# Side-chain choices for an antibody against a basic surface of a pyridoxamine 5'-phosphate oxidase domain protein

This site asks a binder to cover a surface crowded with lysines and arginines, whose charged tips are costly to bury and whose long stems are nonpolar. Among them lie a tryptophan, a glutamate and a pair of prolines. The target is a pyridoxamine 5'-phosphate oxidase N-terminal domain-containing protein from Actinomycetes, and the binder is an antibody Fv.

Target sequence: MSVIDEIGRSKHVSLVTFKRDGTGVATPVWHVTEGNELYVVSEAKAWKVKRVRNTGRAEVTVCDLRGRIAPGAASAKGTARLLDEAGTAAAREKLARKYVSSRVGNWFARLLHLRRPPLVAIAVTL

Starting design: VH: QVQLQESGAGLVKPSETLSLTCGVAGGSIRGAMLSWIRQPPGKGLEWIGEILDEDITYYNPSLKSRVTISVDTSKSQFSLKLSSVTAADTAVYYCARSEDGDDDHAAFDYWGQGTLVTVSS VL: DIQMTQSPSILSASVGDRVTITCRASQSIGNRLAWYQQKPGKAPTLVIYDASKLYSGVPSRFSGTESGTEFTLTISSLQPDDFATYYCQQYRYDSYTFGQGTKLEIK

Here is the predicted structure of the unmutated complex.
């Protein structure tokens, strides 16, 4: 089983995105893989989105929901880019198929006409 | 160590444009998230809008039709223009800055000292 | 539109008291909540970010917690420097909103 397959089967990854000075910042995220690409959906105003726009680097490592990494966890380096509105919608659909609780929450928000935060997808090529 | 300083006219006539500039010292203006916030006398804080990467803006929907925020990196400044002002726009105006730290927050790390702008005929 | 409702509006307390200020969001904001302190004639200063993280240089007597859409700021032993107005602020959505403020004044 490839490292990419192990990453794709996981529930969370620690996504490291980089400042211009090379400093990495790790955040635990939900993700979905398709081929050699990994998709993450983030708040549009998050610093990780700005870091991807500026540096285009990412590293992912399998983690728990708090971002804790077990010894020997699958890890990969890659390049990252931001997707447009259509790409973000497609990534959100892929994530919704993987994470059932996300679908229920989205359904309730639409039913109650609650505001949605502005979102953007990050695509990581591994 | 980052310092922010608001400047501009303290008195603006109704229907005219309020124009303020915030100078940024002690840190680069590039890569920062920069906001304007206001506080009417004796009242709470209201976020006006922000600019990031010199060209991506988000505005308070209640003000959006009247607000322009821009950056001049060569002068290390960013600005606020608020058109068609009324007495309701009288407030202390602050510029503020969020920093990219070791975590992923967008709270305002640094604030200017504020400048009162009065809209009066 | 995300409303942030603070309570109480005014809190009277003595030096040494433990005080708690509450902020409620009208819908989920995750942990994207900040607390600011503002003294008269001065700009606000950041105290807590991401609901519970202490900003650098802020005394450890300040703490924040979250439960669903309800957020608290606690000062464990009030000092003279802590008498101020406190604001919560959400930064999850594309329009940021502040609570109306809580004035903490000497009893």
């Amino acid at each position: 089983m490839s490292v990419i397959d192990e990453i794709g089967r996981s529930k969370h990854v620690s996504l490291v995105t980089f400042k211009r000075d090379g400093t990495g910042v790790a955040t635990p995220v939900w993700h979905v893989t398709e081929g050699n690409e990994l998709y993450v959906v983030s708040e549009a105003k998050a610093w990780k989105v700005k870091r991807v726009r500026n540096t285009g680097r990412a590293e992912v490592t399998v983690c728990d929901l708090r971002g804790r990494i077990a010894p020997g966890a699958a890890s990969a380096k890659g390049t990252a880019r931001l997707l447009d509105e259509a790409g973000t919608a497609a990534a959100r659909e892929k994530l919704a198929r993987k994470y059932v609780s996300s679908r229920v929450g989205n359904w309730f928000a639409r039913l109650l006409h609650l505001r949605r935060p502005p979102l953007v997808a990050i695509a990581v090529t591994l | 160590q980052v310092q922010l300083q608001e400047s501009g006219a303290g008195l603006v006539k109704p229907s005219e444009t309020l124009s303020l500039t915030c100078g940024v010292a002690g840190g680069s203006i590039r890569g920062a998230m920069l906001s304007w916030i206001r506080q009417p006398p004796g009242k709470g804080l209201e976020w006006i809008g922000e600019i990031l990467d010199e060209d991506i803006t988000y505005y308070n929907p209640s003000l959006k039709s009247r607000v322009t925020i821009s950056v001049d990196t060569s002068k290390s400044q960013f600005s606020l223009k608020l058109s068609s002002v009324t007495a309701a726009d009288t407030a202390v105006y602050y510029c503020a800055r969020s920093e990219d730290g070791d975590d992923d927050h967008a709270a305002f790390d640094y604030w200017g000292q504020g400048t009162l702008v009065t809209v009066s005929s | 539109d995300i409303q942030m409702t603070q309570s109480p509006s005014i809190l009277s307390a003595s030096v040494g008291d433990r005080v708690t200020i509450t902020c409620r969001a009208s819908q989920s904001i995750g942990n994207r909540l900040a607390w600011y302190q503002q003294k008269p004639g001065k700009a606000p200063t950041l105290v807590i970010y991401d609901a519970s993280k202490l900003y650098s240089g802020v005394p450890s007597r300040f703490s924040g917690t979250e439960s669903g859409t309800e957020f608290t700021l606690t000062i464990s032993s009030l000092q003279p420097d802590d008498f101020a107005t406190y604001y919560c602020q959400q930064y999850r959505y594309d329009s940021y909103t502040f609570g109306q403020g809580t004035k903490l004044e000497i009893k």

All structures and binding effects here are computed, and none has been tested experimentally. Numbering runs sequentially along each chain rather than following an antibody scheme. Each step is built on and compared with the reference, the best design up to that point.

## Around target K45 and R115

Step 1 puts heavy-chain Y58->E into CDR-H2, and predicted affinity falls. The tyrosine lies against target K45, while the glutamate variant cannot be placed reliably on the target. An acid beside a lysine looks attractive, but the ring probably offers the lysine's stem a surface that glutamate cannot. The tyrosine stays.

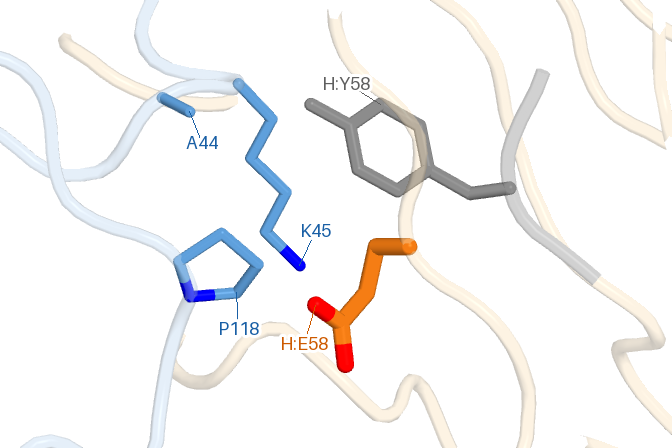
Heavy-chain Y58->E beside target A44, K45 and P118, with the old side chain gray, the new one orange and target residues blue. The close-ups each come from a single predicted structure, whose polar contacts are dashed; the text counts only contacts that most of the models share.

In step 2, the light-chain S95->K variant has a weaker modelled hold on the target. This CDR-L3 serine only grazes target K45 and R115. No dependable binding geometry emerges for the lysine, though a longer, positive side chain would plausibly be repelled by both neighbours. The substitution is dropped.

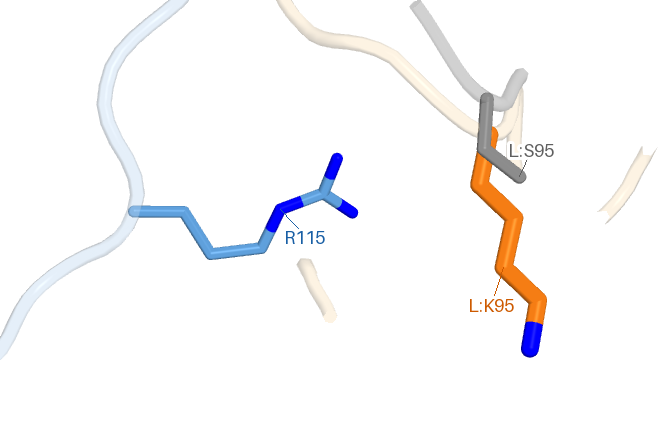
Light-chain S95->K near target R115, with the variant laid onto the earlier design's pose.

## Along the helix at target W47

Step 3 compares heavy-chain S98->I with the reference, and the computed outcome is negative for binding. The serine, in CDR-H3, just brushes target W47. Isoleucine might seem a natural partner for an indole, but the variant's placement is uncertain. There may be too little room for a larger side chain, and serine is retained.

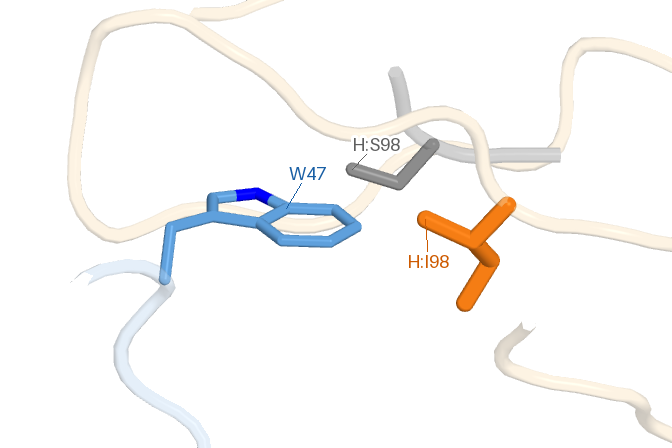
Heavy-chain S98->I with target W47.

Step 4 is heavy-chain G31->D: a far better predicted binder. In CDR-H1, the glycine lightly touches target W47 and K50, and the aspartate adds only glancing contact with target R20 and N54. Nearby, heavy-chain R30 and L52 gain backbone hydrogen bonds to target K50, and that leucine also settles against target K45. Light-chain R92 loses its packing with target P117.

The benefit probably combines a negative charge in positive surroundings with better seating of the neighbouring loops. This variant becomes the reference.

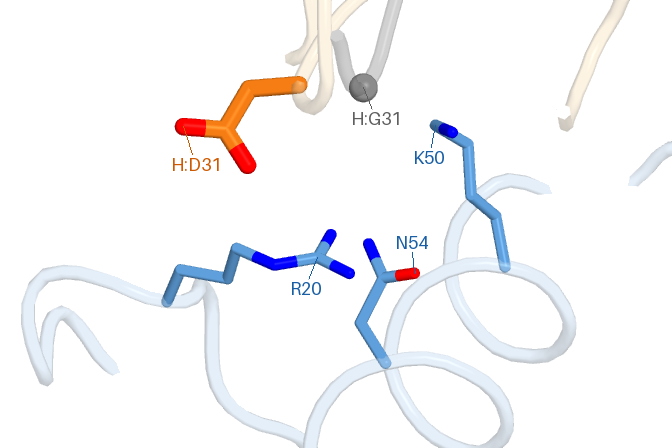
Heavy-chain G31->D with target R20, K50 and N54.

With heavy-chain D31->R in step 5, modelled target engagement is sharply reduced. The aspartate sits near target R20 and K50, whereas the arginine variant yields no trustworthy complex. Aspartate ranks well above both glycine and arginine, which suggests that charge matters here even without close contact. The aspartate is kept.

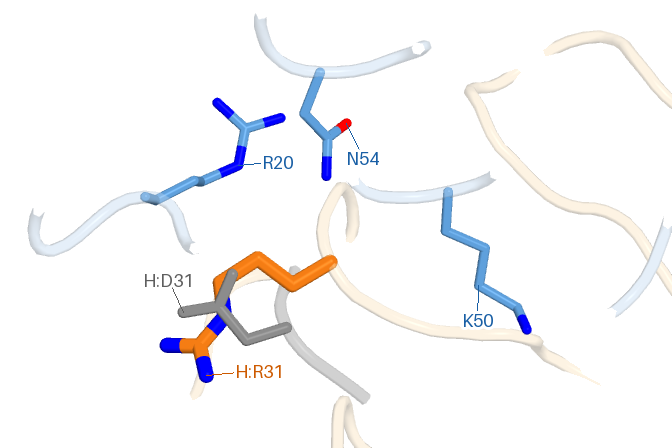
Heavy-chain D31->R with target R20, K50 and N54.

When step 6 puts heavy-chain S98->E into the binder, expected affinity falls. Glutamate rests against target W47, which serine hardly reaches, but the added contact may come at the cost of crowding or a partly buried charge. With both a nonpolar and an acidic replacement faring worse, size is the simplest shared explanation. The reference stands.

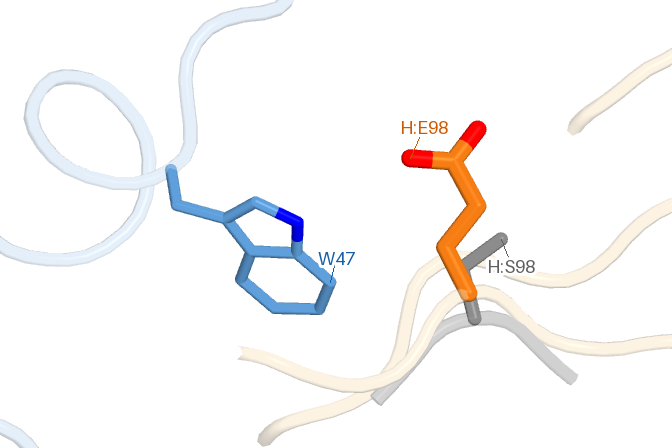
Heavy-chain S98->E with target W47.

## The flanks of the site

In step 7, the light-chain Y93->H/S95->G variant has a much weaker predicted hold. The CDR-L3 tyrosine spreads across target R115, R116 and P117, while the serine skims target R115. The variant's contacts cannot be assigned with confidence. A smaller, more polar ring could lose packing and glycine could loosen the loop, but their effects cannot be separated. Neither is carried forward.

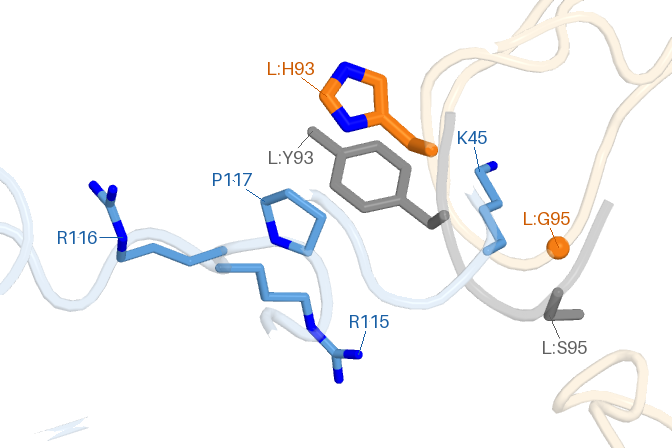
Light-chain Y93->H/S95->G with target K45, R115, R116 and P117.

Step 8 sets heavy-chain I56->D/light-chain Q27->Y against the reference, with an unfavorable computed result. In CDR-H2, aspartate exchanges the isoleucine's packing against target R53 for a salt bridge. In CDR-L1, tyrosine preserves the glutamine's packing with target R115 and its hydrogen bond to that residue's backbone, but loses target L114.

Light-chain R92 regains target P117, yet salt bridges disappear between heavy-chain D53 and target K50, and between light-chain D94 and target R115. The new ion pair apparently fails to repay these losses, though neither substitution can be blamed alone. Both are set aside.

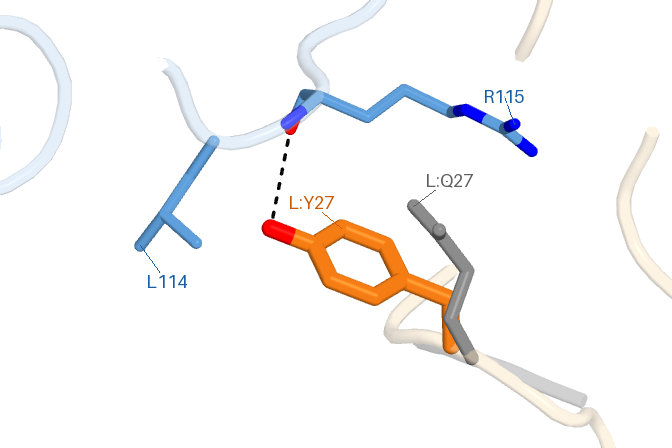
Light-chain Q27->Y with target L114 and R115.

Step 9 is light-chain R92->Y: a better binder in the prediction. The CDR-L3 arginine forms a salt bridge with target E43, whereas tyrosine lies against both target E43 and P117. Across the interface, heavy-chain D31 gains a salt bridge to target R20, and both heavy-chain S98 and the backbone of heavy-chain E99 gain hydrogen bonds to target W47. The broader packing and these adjustments seem to outweigh the lost ion pair. The tyrosine joins the reference.

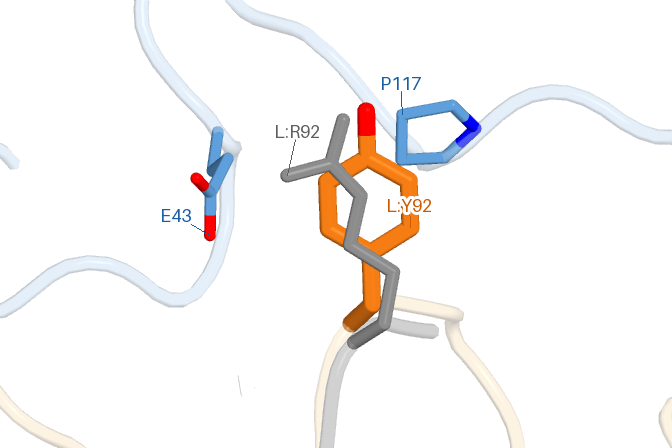
Light-chain R92->Y with target E43 and P117.

## CDR-H3 at the centre

Heavy-chain D103->S/A106->H in step 10 improves modelled target engagement. Neither original residue contacts the target steadily. Afterwards, the serine lightly touches target W47 and the histidine nestles against target K45 and W47. Heavy-chain D104 trades packing with target W47 for a hydrogen bond between their backbones, and the backbone of light-chain Y93 bonds to target K45. Hydrogen bonds from heavy-chain S98 to target W47 and from light-chain Y96 to target K45 are lost.

Histidine may fill space that alanine leaves empty, and serine may help the loop settle, but the gain belongs to the pair. Both enter the reference.

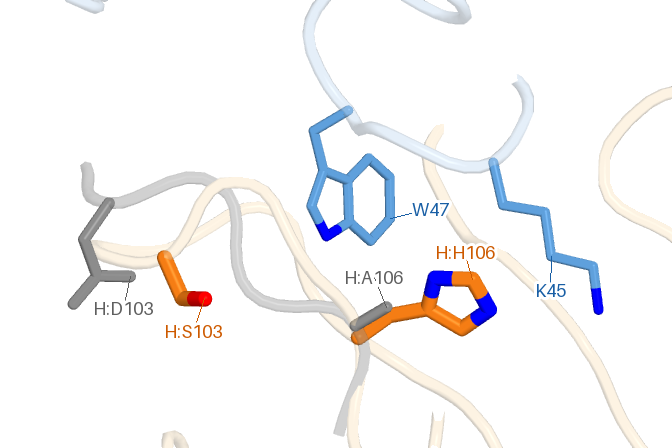
Heavy-chain D103->S/A106->H with target K45 and W47.

When step 11 introduces heavy-chain D100->I, predicted affinity falls steeply. The aspartate forms a salt bridge with target R51, fits against target K19 and W47, and hydrogen-bonds through its backbone to target K19. Isoleucine retains only a faint touch on the tryptophan.

Some contacts appear elsewhere, including heavy-chain D104 against target A46, but heavy-chain M33 loses its packing with target K50, as do heavy-chain E50 and L52 with target K45. The aspartate appears to anchor an arrangement that extends beyond its own loop, and it stays.

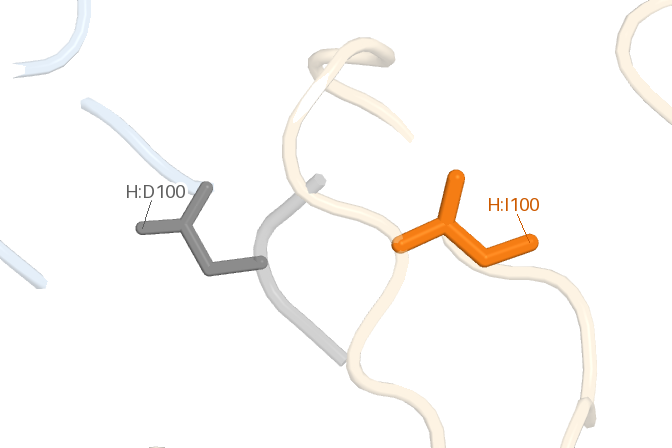
Heavy-chain D100->I, with the old binder laid onto the new pose.

## From CDR-H2 across to the light-chain loops

In step 12, the heavy-chain D53->R variant has a weaker computed grip. The aspartate forms salt bridges with target K50 and R53 and also packs against the latter. Arginine keeps only the packing. Light-chain Y96 recovers its hydrogen bond to target K45, but heavy-chain L52, E99 and D104 lose contacts with target K45, W47 and K48, respectively. Reversing the charge probably unsettles the fit along the basic helix, and the reference is unchanged.

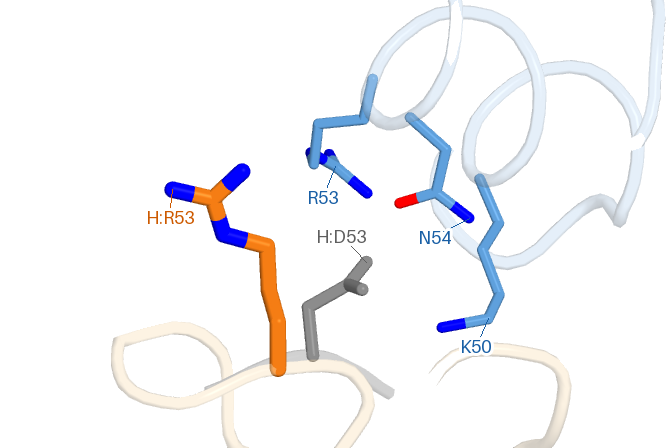
Heavy-chain D53->R with target K50, R53 and N54.

Step 13 compares heavy-chain L52->I/light-chain Y92->K with the reference, and the computed outcome is roughly flat. The leucine lies against target K45 and makes a backbone hydrogen bond to target K50, while isoleucine simply packs against the latter. Lysine preserves the tyrosine's packing with target E43 and P117 and adds a salt bridge to the glutamate. Heavy-chain E99 loses its backbone bond to target W47.

This fits the idea that packing is what counts at light-chain position 92, although opposing effects of the two substitutions could be cancelling. Neither is adopted.

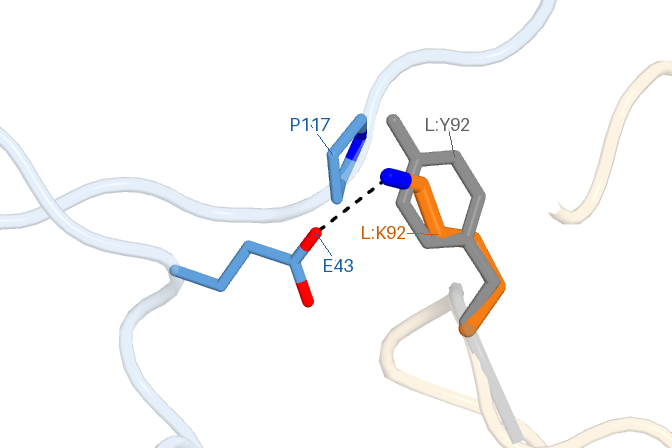
Light-chain Y92->K with target E43 and P117.

Step 14 is light-chain Q27->M: essentially no change in predicted binding. Glutamine lies against target L114 and R115 and hydrogen-bonds to the arginine's backbone, whereas methionine scarcely reaches that arginine. The contacts do not explain why this loss is tolerated. The reference keeps glutamine.

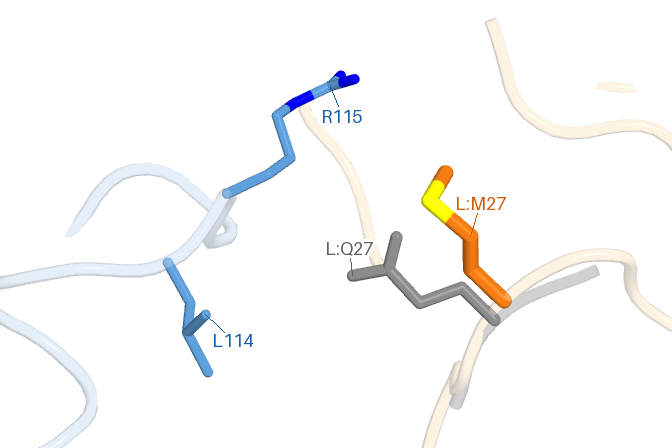
Light-chain Q27->M with target L114 and R115.

## The whole interface

The best design overall is the one from step 10, carrying heavy-chain G31->D/D103->S/A106->H and light-chain R92->Y. It is predicted to bind far better than the start, and its interface is modelled with confidence.

Final design: VH: QVQLQESGAGLVKPSETLSLTCGVAGGSIRDAMLSWIRQPPGKGLEWIGEILDEDITYYNPSLKSRVTISVDTSKSQFSLKLSSVTAADTAVYYCARSEDGDSDHHAFDYWGQGTLVTVSS VL: DIQMTQSPSILSASVGDRVTITCRASQSIGNRLAWYQQKPGKAPTLVIYDASKLYSGVPSRFSGTESGTEFTLTISSLQPDDFATYYCQQYYYDSYTFGQGTKLEIK

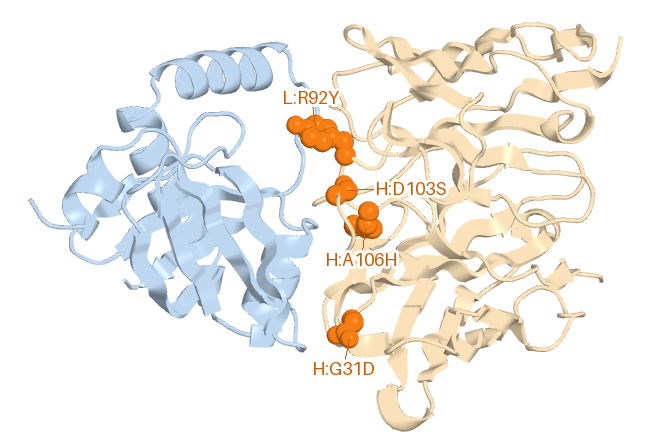
The final complex, with the target pale blue, the binder pale orange and the side chains that differ from the start as orange spheres.

The predictions favor short acidic side chains facing the target's basic helix and nearby residues: heavy-chain D31 at target R20, heavy-chain D53 at target K50 and R53, and heavy-chain D100 at target R51. Heavy-chain D104 pairs similarly with target K48 and R51, though no step varies it.

They also favor rings laid against the target's side-chain stems and proline: heavy-chain Y58 at target K45, and light-chain Y92 at target E43 and P117, where lysine may also serve. Support for light-chain Y93 along target R115 to P117, and for heavy-chain H106 with S103 around target W47, comes only from paired substitutions.

The predictions argue against positive charge at heavy-chain positions 31 and 53 or light-chain position 95, against enlarging heavy-chain S98, and against assuming that an acid suits every position facing a basic residue. Where a side chain already packs against a target lysine or arginine, they give no reason to trade that fit for charge alone.